The starting design, a 121-residue nanobody, had no clearly defined seat on its target, a DNA primase/polymerase bifunctional N-terminal domain-containing protein from Streptomycetaceae.

Target sequence: MNAEAAPNDEPAAYPAAASPHAHAHPHAPLPYRPDWVPTSGHQLSRTGVQFDAVRIAGLRAEEVADELAAETGGAAGPIIREAVGQRWMYFLCPPGSAAGYRWPPGIMRLGGTSTSVGYVGVPALHGDTWPLAWYSRPSEQSRFVDPALLYATLCRLVGWRPLKEPC

Starting nanobody: QVQLQESGGGLVQPGGSLRLSCAASGFTVRDSSMSWVRQAPGEGREWVSVISAGSSNGYYVDSVKGRFTIARDNVKNTLYLLMDSLKSDDTAVYYCAKSDKDDPFIGLIYWGQGTQVTVSS

Structure prediction before any mutation:
């Protein structure tokens, strides 16, 4: 039984599930695609509903993402990269979960507070998604980036020591 | 207060042209990253075109390259989308959006109310 993380798979373009007659059995699980991931192109999603987002500058973000992958055995969680400009990366965390941290200067948290409204462009898993791409895809084993792990990793890499630390 | 008001949408035949306008207040269009975003019936919102702060060049999704032009009028503090050779697939509500000057696509985004563009024969 193959249970390990395969390369991220395209969502299958299966027809609406019609119940097979009683003698047919499913043989494989459906490809994992969260409801908030579009089937093609990209879609803007309001933060604080399906996820919170932590935005980090491209070079630093790649270092953070690679450390997260190493610490999680390749299961860092969903991370989106912009292909242009500052090449920002967005680490997607459970909704509401990123609010409890004092993020370092230059880090933007996008969540569901009434004082700010944020959007994140979410690319499809495959096809033309310019200017967005998955740096790390969501999976059943890692549906979100762990915000505590992200915060600890980022603080270590940049030497950030706020007056009160989360843990 | 950041405010954005779109206008100029309407019904047009395939091959026709429209100019969309976005009047902005509470910030300077010249110094902001500005975008046009559209939402077709039953679909999510997608970027159509973006112009970064301090840039005269726009970026365009492939489906509109060569047909659409994003432009700023700094005197009127207004963003434009000039649409030529319109196709039925261009039917959508078009939104003007402001984002951070350094992140034209995502992040903290302010939206207008939208203007309907309908392309049908």
């Amino acid at each position: 039984m193959n249970a390990e993380a395969a390369p991220n798979d395209e969502p299958a373009a299966y027809p609406a599930a019609a119940s097979p007659h009683a003698h047919a059995h499913p043989h494989a699980p459906l490809p994992y695609r969260p409801d908030w991931v579009p089937t093609s192109g990209h879609q803007l999603s309001r933060t604080g509903v399906q996820f919170d987002a932590v935005r980090i500058a491209g070079l630093r973000a790649e270092e953070v993402a690679d450390e997260l992958a190493a610490e999680t055995g390749g299961a860092a969680g969903p991370i989106i990269r912009e292909a242009v400009g500052q090449r920002w990366m967005y680490f997607l965390c459970p909704p509401g979960s990123a609010a409890g941290y004092r993020w370092p200067p230059g880090i933007m948290r996008l969540g569901g507070t009434s004082t700010s409204v944020g959007y994140v462009g979410v690319p499809a898993l495959h096809g033309d998604t310019w200017p967005l791409a998955w740096y790390s895809r969501p999976s059943e084993q890692s549906r979100f980036v762990d915000p505590a792990l992200l915060y600890a990793t980022l603080c270590r890499l940049v030497g950030w020591r706020p007056l009160k630390e989360p843990c | 207060q950041v405010q954005l008001q779109e206008s100029g949408g309407g019904l047009v035949q395939p091959g026709g042209s429209l100019r969309l306008s976005c009047a902005a207040s509470g910030f300077t269009v010249r110094d902001s990253s500005m975008s046009w975003v559209r939402q077709a019936p039953g679909e999510g919102r997608e970027w159509v075109s973006v112009i970064s702060a301090g840039s005269s060049n726009g970026y365009y999704v492939d489906s509109v390259k060569g047909r659409f032009t994003i432009a700023r009028d700094n005197v009127k503090n207004t963003l434009y989308l000039l649409m030529d050779s319109l196709k039925s697939d261009d039917t959508a509500v078009y939104y003007c959006a402001k984002s951070d000057k350094d992140d034209p696509f995502i992040g903290l985004i302010y939206w207008g109310q939208g203007t309907q563009v309908t392309v049908s024969s």

Nothing here was measured; every structure and every effect on binding was computed. Residues are numbered sequentially along each chain, not by an antibody scheme. Each design was built on the best so far, the incumbent, and compared with it.

The first design carried D103N and I109W in the binder's CDR3 loop, removing a negative charge and enlarging a hydrophobic side chain. Neither Asp103 nor Ile109 had assignable contacts. Prediction // D103N, I109W // probably a worse binder. The binder's placement stayed uncertain, leaving no structural explanation.

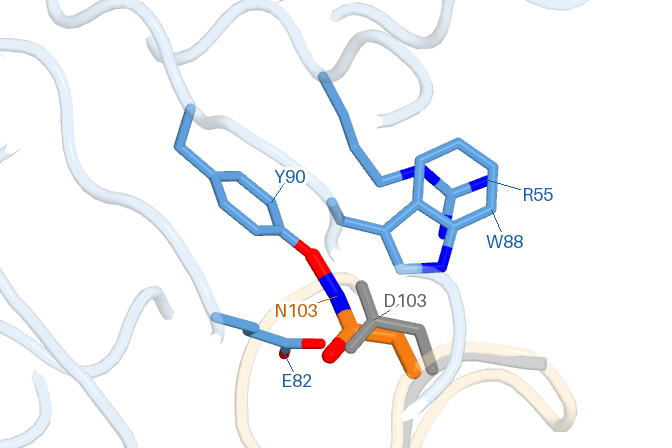
D103N near target Arg55, Glu82, Trp88 and Tyr90, with the old side chain gray, the new one orange and target residues blue. Dashes in these pictures mark polar contacts in a single prediction; the text follows the consensus of the predictions, so the two can differ.

Next came D103L, F105W and L108Y, at CDR3 positions whose partners were likewise undefined. Computed for this trio: weaker binding to the target. A more hydrophobic, more aromatic loop did not settle the nanobody onto a site.

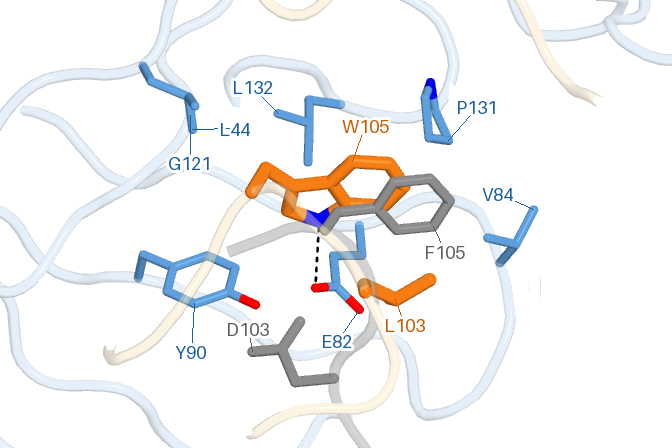
F105W and D103L, with target residues including Glu82, Val84, Tyr90 and Pro131.

D103Y alone put an aromatic ring in place of the binder's Asp103, still without known contacts. With D103Y, this binder was predicted to grip the target worse. No reliable arrangement emerged to show why.

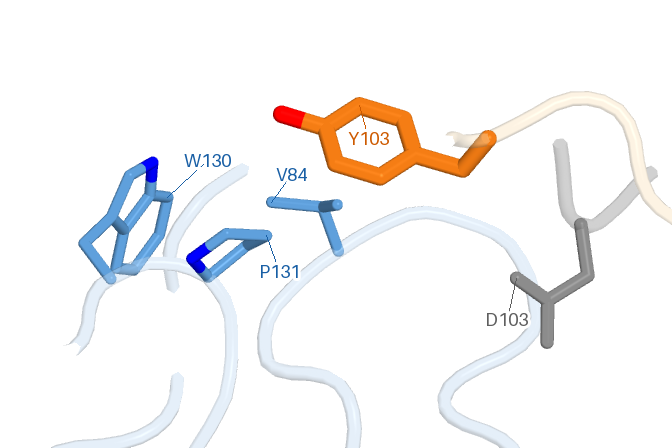
D103Y near target Val84, Trp130 and Pro131, with the old binder laid onto the new pose.

D100S and I109V shortened the unplaced Asp100 and Ile109 of CDR3 and removed a charge. Note: the pair was expected to weaken the complex with the target. Contacts again could not be assigned, and the starting design remained the incumbent.

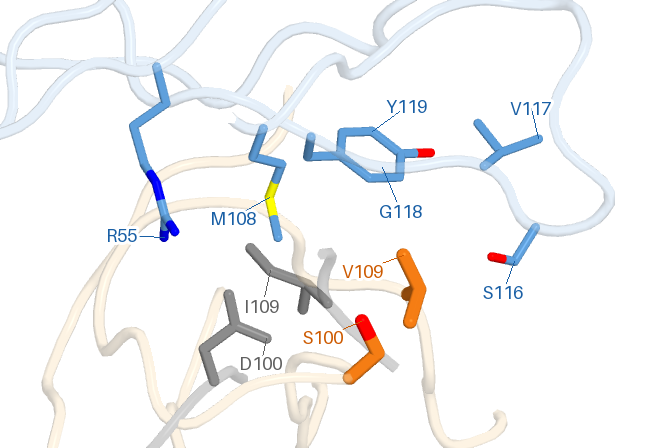
I109V and D100S, with target Arg55, Met108 and Ser116 through Tyr119.

G54N and S56D in CDR2 were combined with I106N in CDR3, all replacing residues with no established partners. Prediction // G54N, S56D, I106N // probably a better binder. The nanobody now had a defined position. Its Asn106 hydrogen-bonded to target Glu82 and the backbone of Gly121, and rested against Tyr90 and Val120. An amide can satisfy polar groups that isoleucine cannot, and the binder's Asn54 and Asp56 made no lasting target contact. Asn106 was therefore a plausible contributor, though it was never tested alone. All three mutations were carried forward.

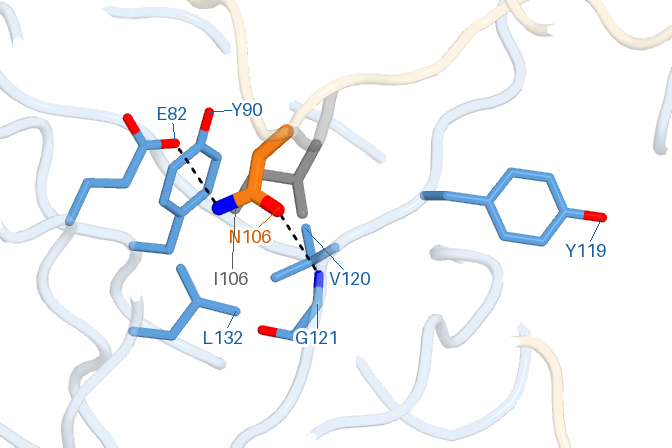
I106N among target residues including Glu82, Tyr90, Val120 and Gly121, with the old binder laid onto the new pose.

L108V shortened the binder's Leu108, which lay against target Leu44 and shared a backbone hydrogen bond with Tyr119. Computed for L108V: tighter binding to the target. The binder shifted, leaving Val108 only grazing target Val117 and Gly118, while framework Trp47 gained a backbone hydrogen bond to target His42. The benefit may have come from repositioning more than from valine's own contacts. This design became the incumbent.

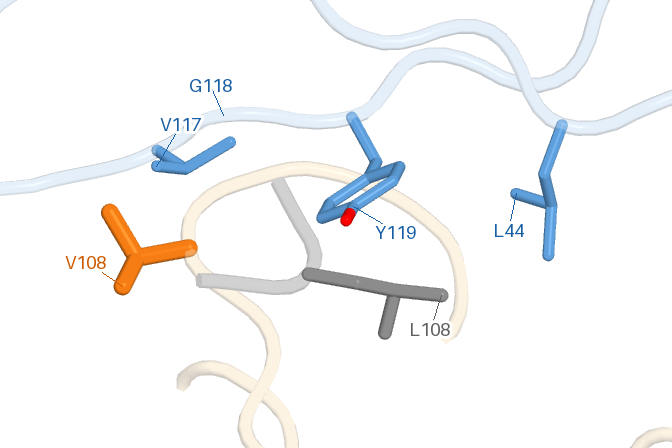
L108V with target Leu44, Val117, Gly118 and Tyr119.

I109K put a positive charge where the binder's Ile109 leaned on target Tyr119. With I109K, this binder was predicted to grip the target worse. Lys109 kept that contact and added a backbone hydrogen bond with target Val117, and binder Asp103 formed a salt bridge with target Arg55. However, binder Trp47 lost its contacts with target His42 and Pro131, and binder Phe105 came away from target Glu82. Those losses apparently outweighed the gains.

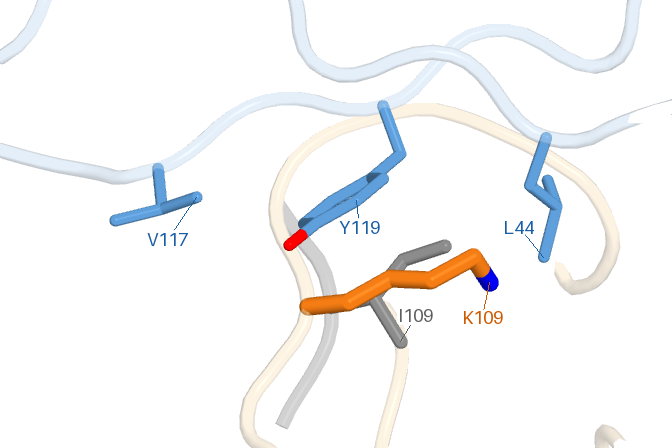
I109K with target Leu44, Val117 and Tyr119.

D103G removed a binder side chain that touched target Trp88 and hydrogen-bonded to Tyr90, but also sat near the like charge of Glu82. Note: D103G was expected to leave the complex with the target about unchanged. Gly103 only brushed target Trp88. Relief of repulsion may have offset the lost contacts in this particular background. The incumbent was kept.

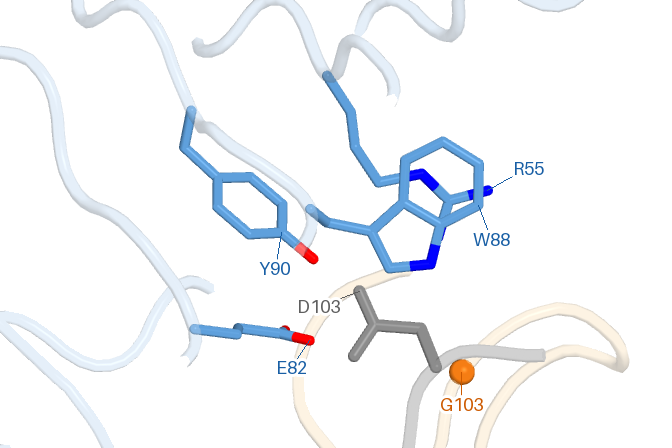
D103G with target Arg55, Glu82, Trp88 and Tyr90.

F105L and N106H altered the middle of CDR3. Phe105 lay against target Glu82, Val84 and Pro131, while Asn106 bridged target Glu82 and Gly121 beside Tyr90 and Val120. Prediction // F105L, N106H // probably a far worse binder. The nanobody lost its defined position. Giving up the flat phenyl ring, exchanging the amide for a bulkier imidazole, or both could have been responsible.

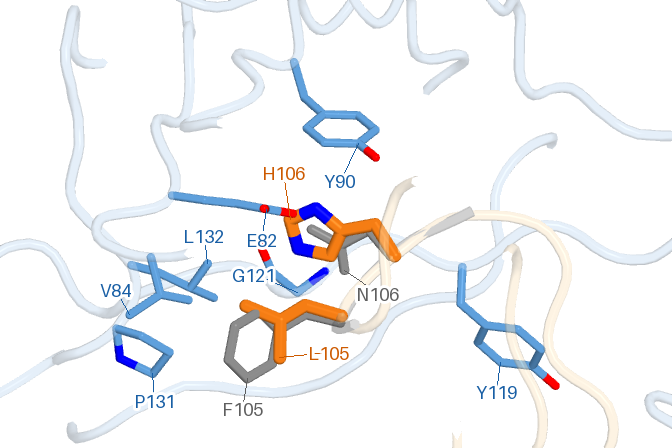
N106H and F105L, with target residues including Glu82, Val84, Tyr90, Gly121 and Pro131.

F105Y added only a hydroxyl to the binder ring that met target Glu82, Val84 and Pro131. Computed for F105Y: much weaker binding to the target. The complex could no longer be modelled reliably. The largely nonpolar patch around the ring may have offered the hydroxyl neither room nor a suitable hydrogen-bond partner.

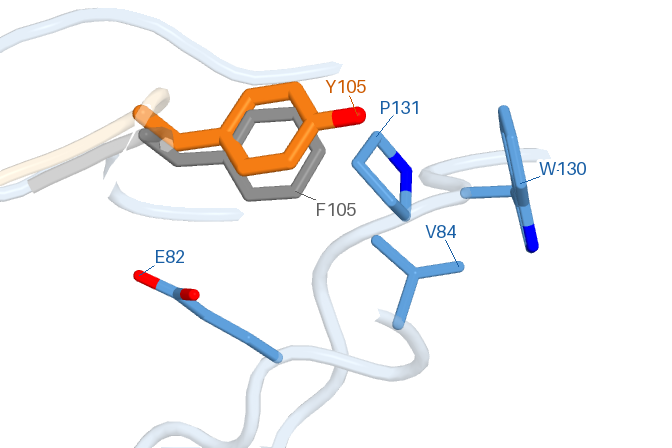
F105Y with target Glu82, Val84, Trp130 and Pro131.

S99A removed the hydroxyl of Ser99, at the base of CDR3, which had no persistent contact with the target. With S99A, this binder was predicted to grip the target better. Ala99 made no such contact either, but binder Asp102 gained a salt bridge with target Arg55, and framework Trp47 traded target Pro131 for Leu132. The effect was presumably indirect, perhaps through the way the loop was held. S99A joined the incumbent.

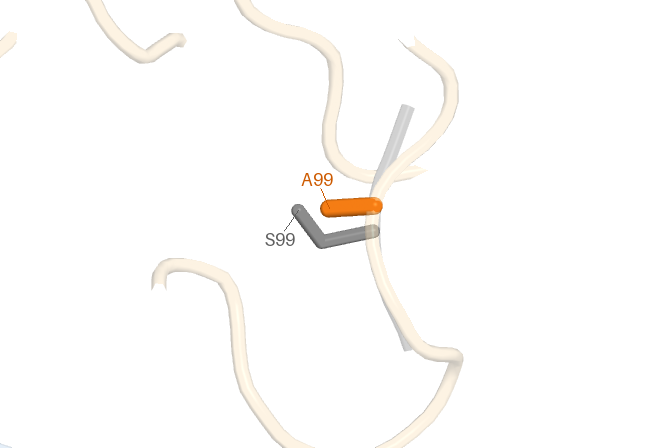
S99A, with no target residue close enough to be drawn.

D100Y, N106W and I109L were then made together. The binder's Asp100 formed a salt bridge with target Arg55, its Asn106 bonded to target Glu82 and Gly121, and its Ile109 touched target Tyr119 and now paired with the Val117 backbone. Note: the trio was expected to weaken the complex with the target greatly. No dependable placement remained. Large aromatics could not reproduce the salt bridge or the amide's compact bonding, a likely cause, though the mutations were not separated.

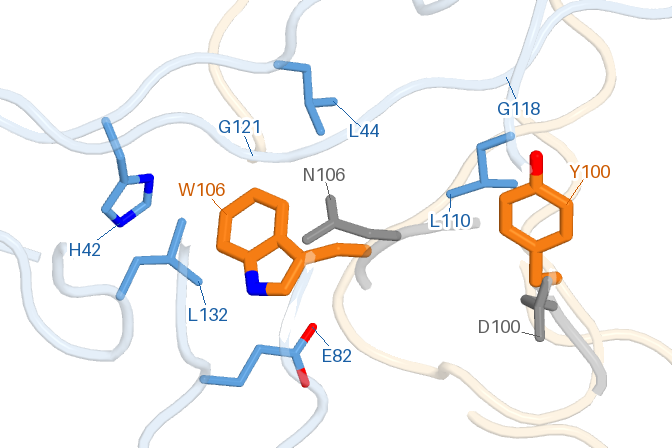
N106W and D100Y, with target residues including Leu44, Glu82, Leu110 and Gly121.

I109K was tried again, now alongside Ala99, replacing the isoleucine that engaged target Val117 and Tyr119. Prediction // I109K // probably a far worse binder. This time the binding position became uncertain. Lysine had fared poorly in both backgrounds, suggesting that a branched hydrophobic side chain suited the spot beside target Tyr119 better than a flexible, charged one.

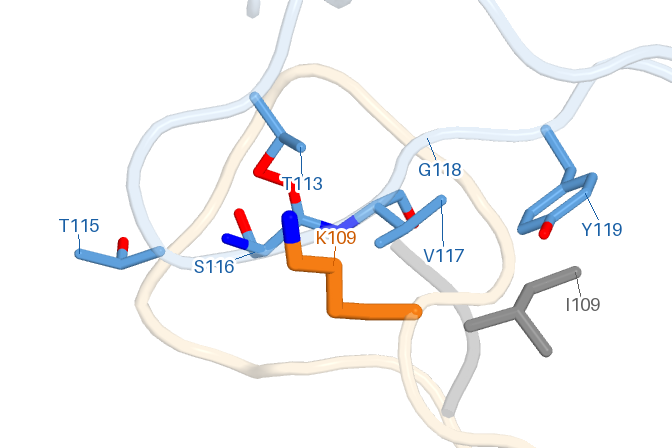
I109K near target Thr113 and Thr115 through Tyr119, with the variant laid onto the earlier design's pose.

D103G was also repeated with Ala99 present. The binder's Asp103 still touched target Trp88 and bonded to Tyr90, close to Glu82. Computed for D103G: much weaker binding to the target. The nanobody moved, and Gly103 held no steady contact. A previously neutral mutation had become costly, perhaps because this version of the loop relied more on the aspartate to stay in place.

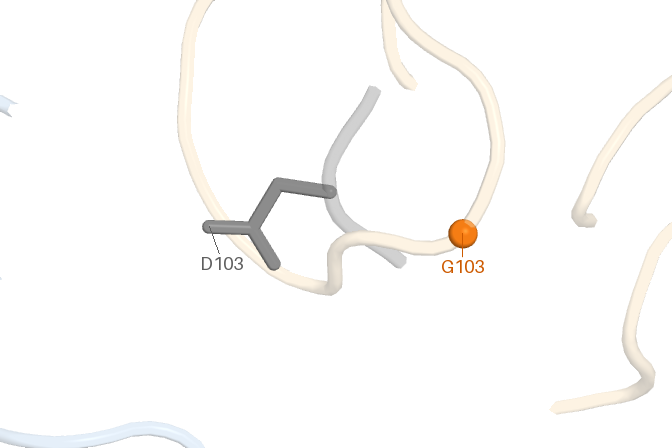
D103G with the old binder laid onto the new pose and no target residue close enough to be drawn.

V108W greatly enlarged the binder's Val108, which in the incumbent rested on target Ser116. With V108W, this binder was predicted to grip the target worse. Trp108 spread across target Met108, Leu110, Ser116, Val117 and Gly118. The broader contact brought no advantage, and did not itself explain the decline.

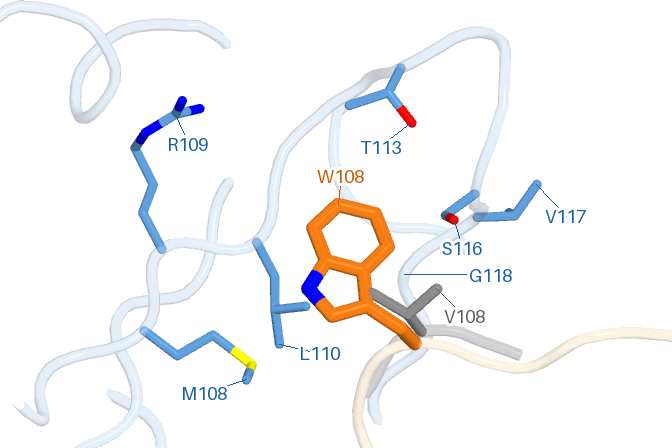
V108W with target residues including Met108, Leu110 and Ser116 through Gly118.

V108L restored the original leucine in place of the binder valine touching target Ser116. Note: V108L was expected to weaken the complex with the target greatly. Leu108 lay against target Met108, Leu110 and Ser116, without recovering its earlier partners, Leu44 and Tyr119. As with tryptophan, directing a larger side chain toward this patch seemed unfavorable, though size alone could not explain why leucine fared worse.

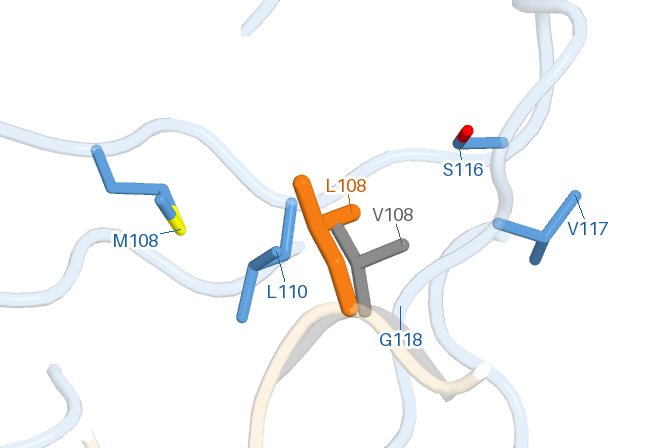
V108L with target Met108, Leu110, Ser116, Val117 and Gly118.

D103G and V108L were then combined, replacing both the binder aspartate beside target Glu82, Trp88 and Tyr90 and the valine on target Ser116. Prediction // D103G, V108L // probably a far better binder. The nanobody shifted. Its Leu108 returned to target Leu44 and the backbone bond with Tyr119, while its Gly103 skimmed target Glu82, Gln86 and Trp88. Framework Arg45 gave up a backbone bond with target Leu44 and settled against Tyr119, and framework Trp47 left target His42. Binder Asp100 gained contact with target Met108, although binder Lys101 approached the like charge of target Arg55.

Each mutation alone had been strongly unfavorable on the same incumbent, so the gain belonged to the pair. Glycine's flexibility and lack of charge may have permitted a loop arrangement that leucine could then anchor. Both were carried forward.

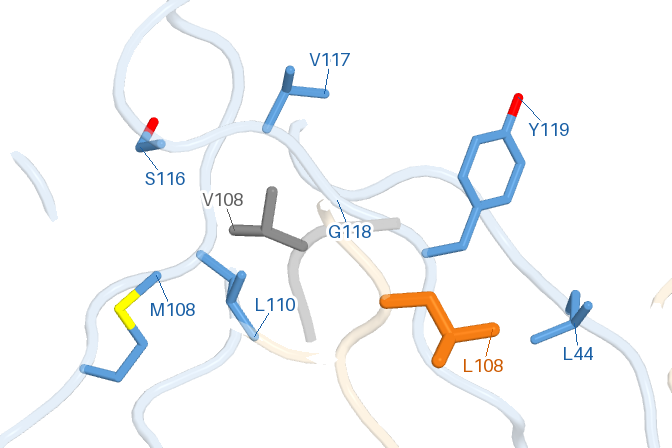
V108L in the double mutant, with target residues including Leu44, Met108, Ser116 and Tyr119.

F105P, N106S and G107D rewrote a continuous stretch of CDR3. Phe105 nestled among target Glu82, Val84, Pro131 and Leu132, with a backbone bond to Glu82. Binder Asn106 bonded to target Glu82, Tyr90 and Gly121, and binder Gly107 paired with the backbone of target Tyr119. Computed for this trio: much weaker binding to the target. The binder no longer had a clear position. Proline lacks a backbone NH, serine has less reach than asparagine, and aspartate adds bulk and charge, so any of them could have disrupted the network.

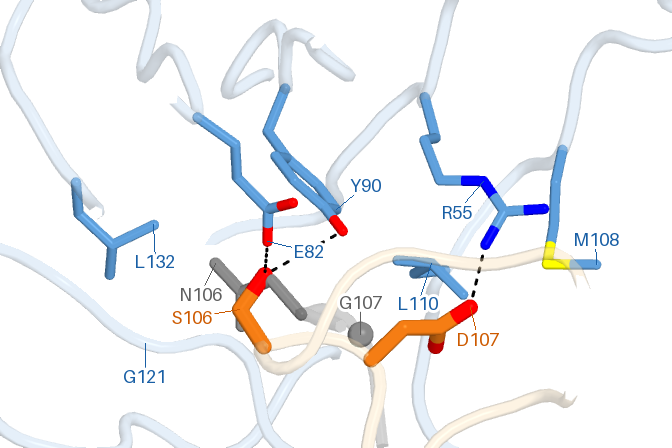
N106S and G107D, with target residues including Arg55, Glu82, Tyr90 and Gly121.

The best design overall was the one that combined D103G with V108L. It differed from the start by G54N, S56D, S99A, D103G and I106N, with position 108 back at leucine. Its interface was modelled with confidence, and it was predicted to bind far better than the starting nanobody.

Final sequence: QVQLQESGGGLVQPGGSLRLSCAASGFTVRDSSMSWVRQAPGEGREWVSVISANSDNGYYVDSVKGRFTIARDNVKNTLYLLMDSLKSDDTAVYYCAKADKDGPFNGLIYWGQGTQVTVSS

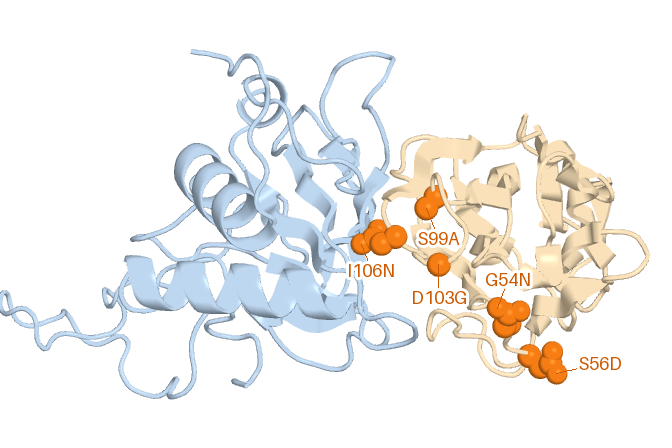
The whole final complex, with the target pale blue, the binder pale orange and side chains that differ from the start as orange spheres.

Taken together, the predictions favored an interface carried by CDR3. At its center were binder Phe105, on the nonpolar patch of target Val84, Pro131 and Leu132, and the compact amide of binder Asn106, among target Glu82, Tyr90 and Gly121. Binder Gly107 and Leu108 paired with the target strand at Tyr119, an acidic Asp100 met target Arg55, and binder Lys101 and Pro104 covered target Arg55 and Trp88. Outside the loop, the binder's hydrophobic Val37 and Trp47 lay on target Leu44, its Arg45 and Trp111 on Tyr119, and its Tyr59 on Trp130 and Pro131.

The predictions also favored alanine at binder position 99, and glycine at 103 only together with leucine at 108. They disfavored tyrosine at 105, lysine at 109, larger side chains at 108 turned toward target Met108 and Leu110, and every combination that replaced Asn106. Extra contact alone was a poor guide, and binder positions 103 and 108 were best judged as a pair.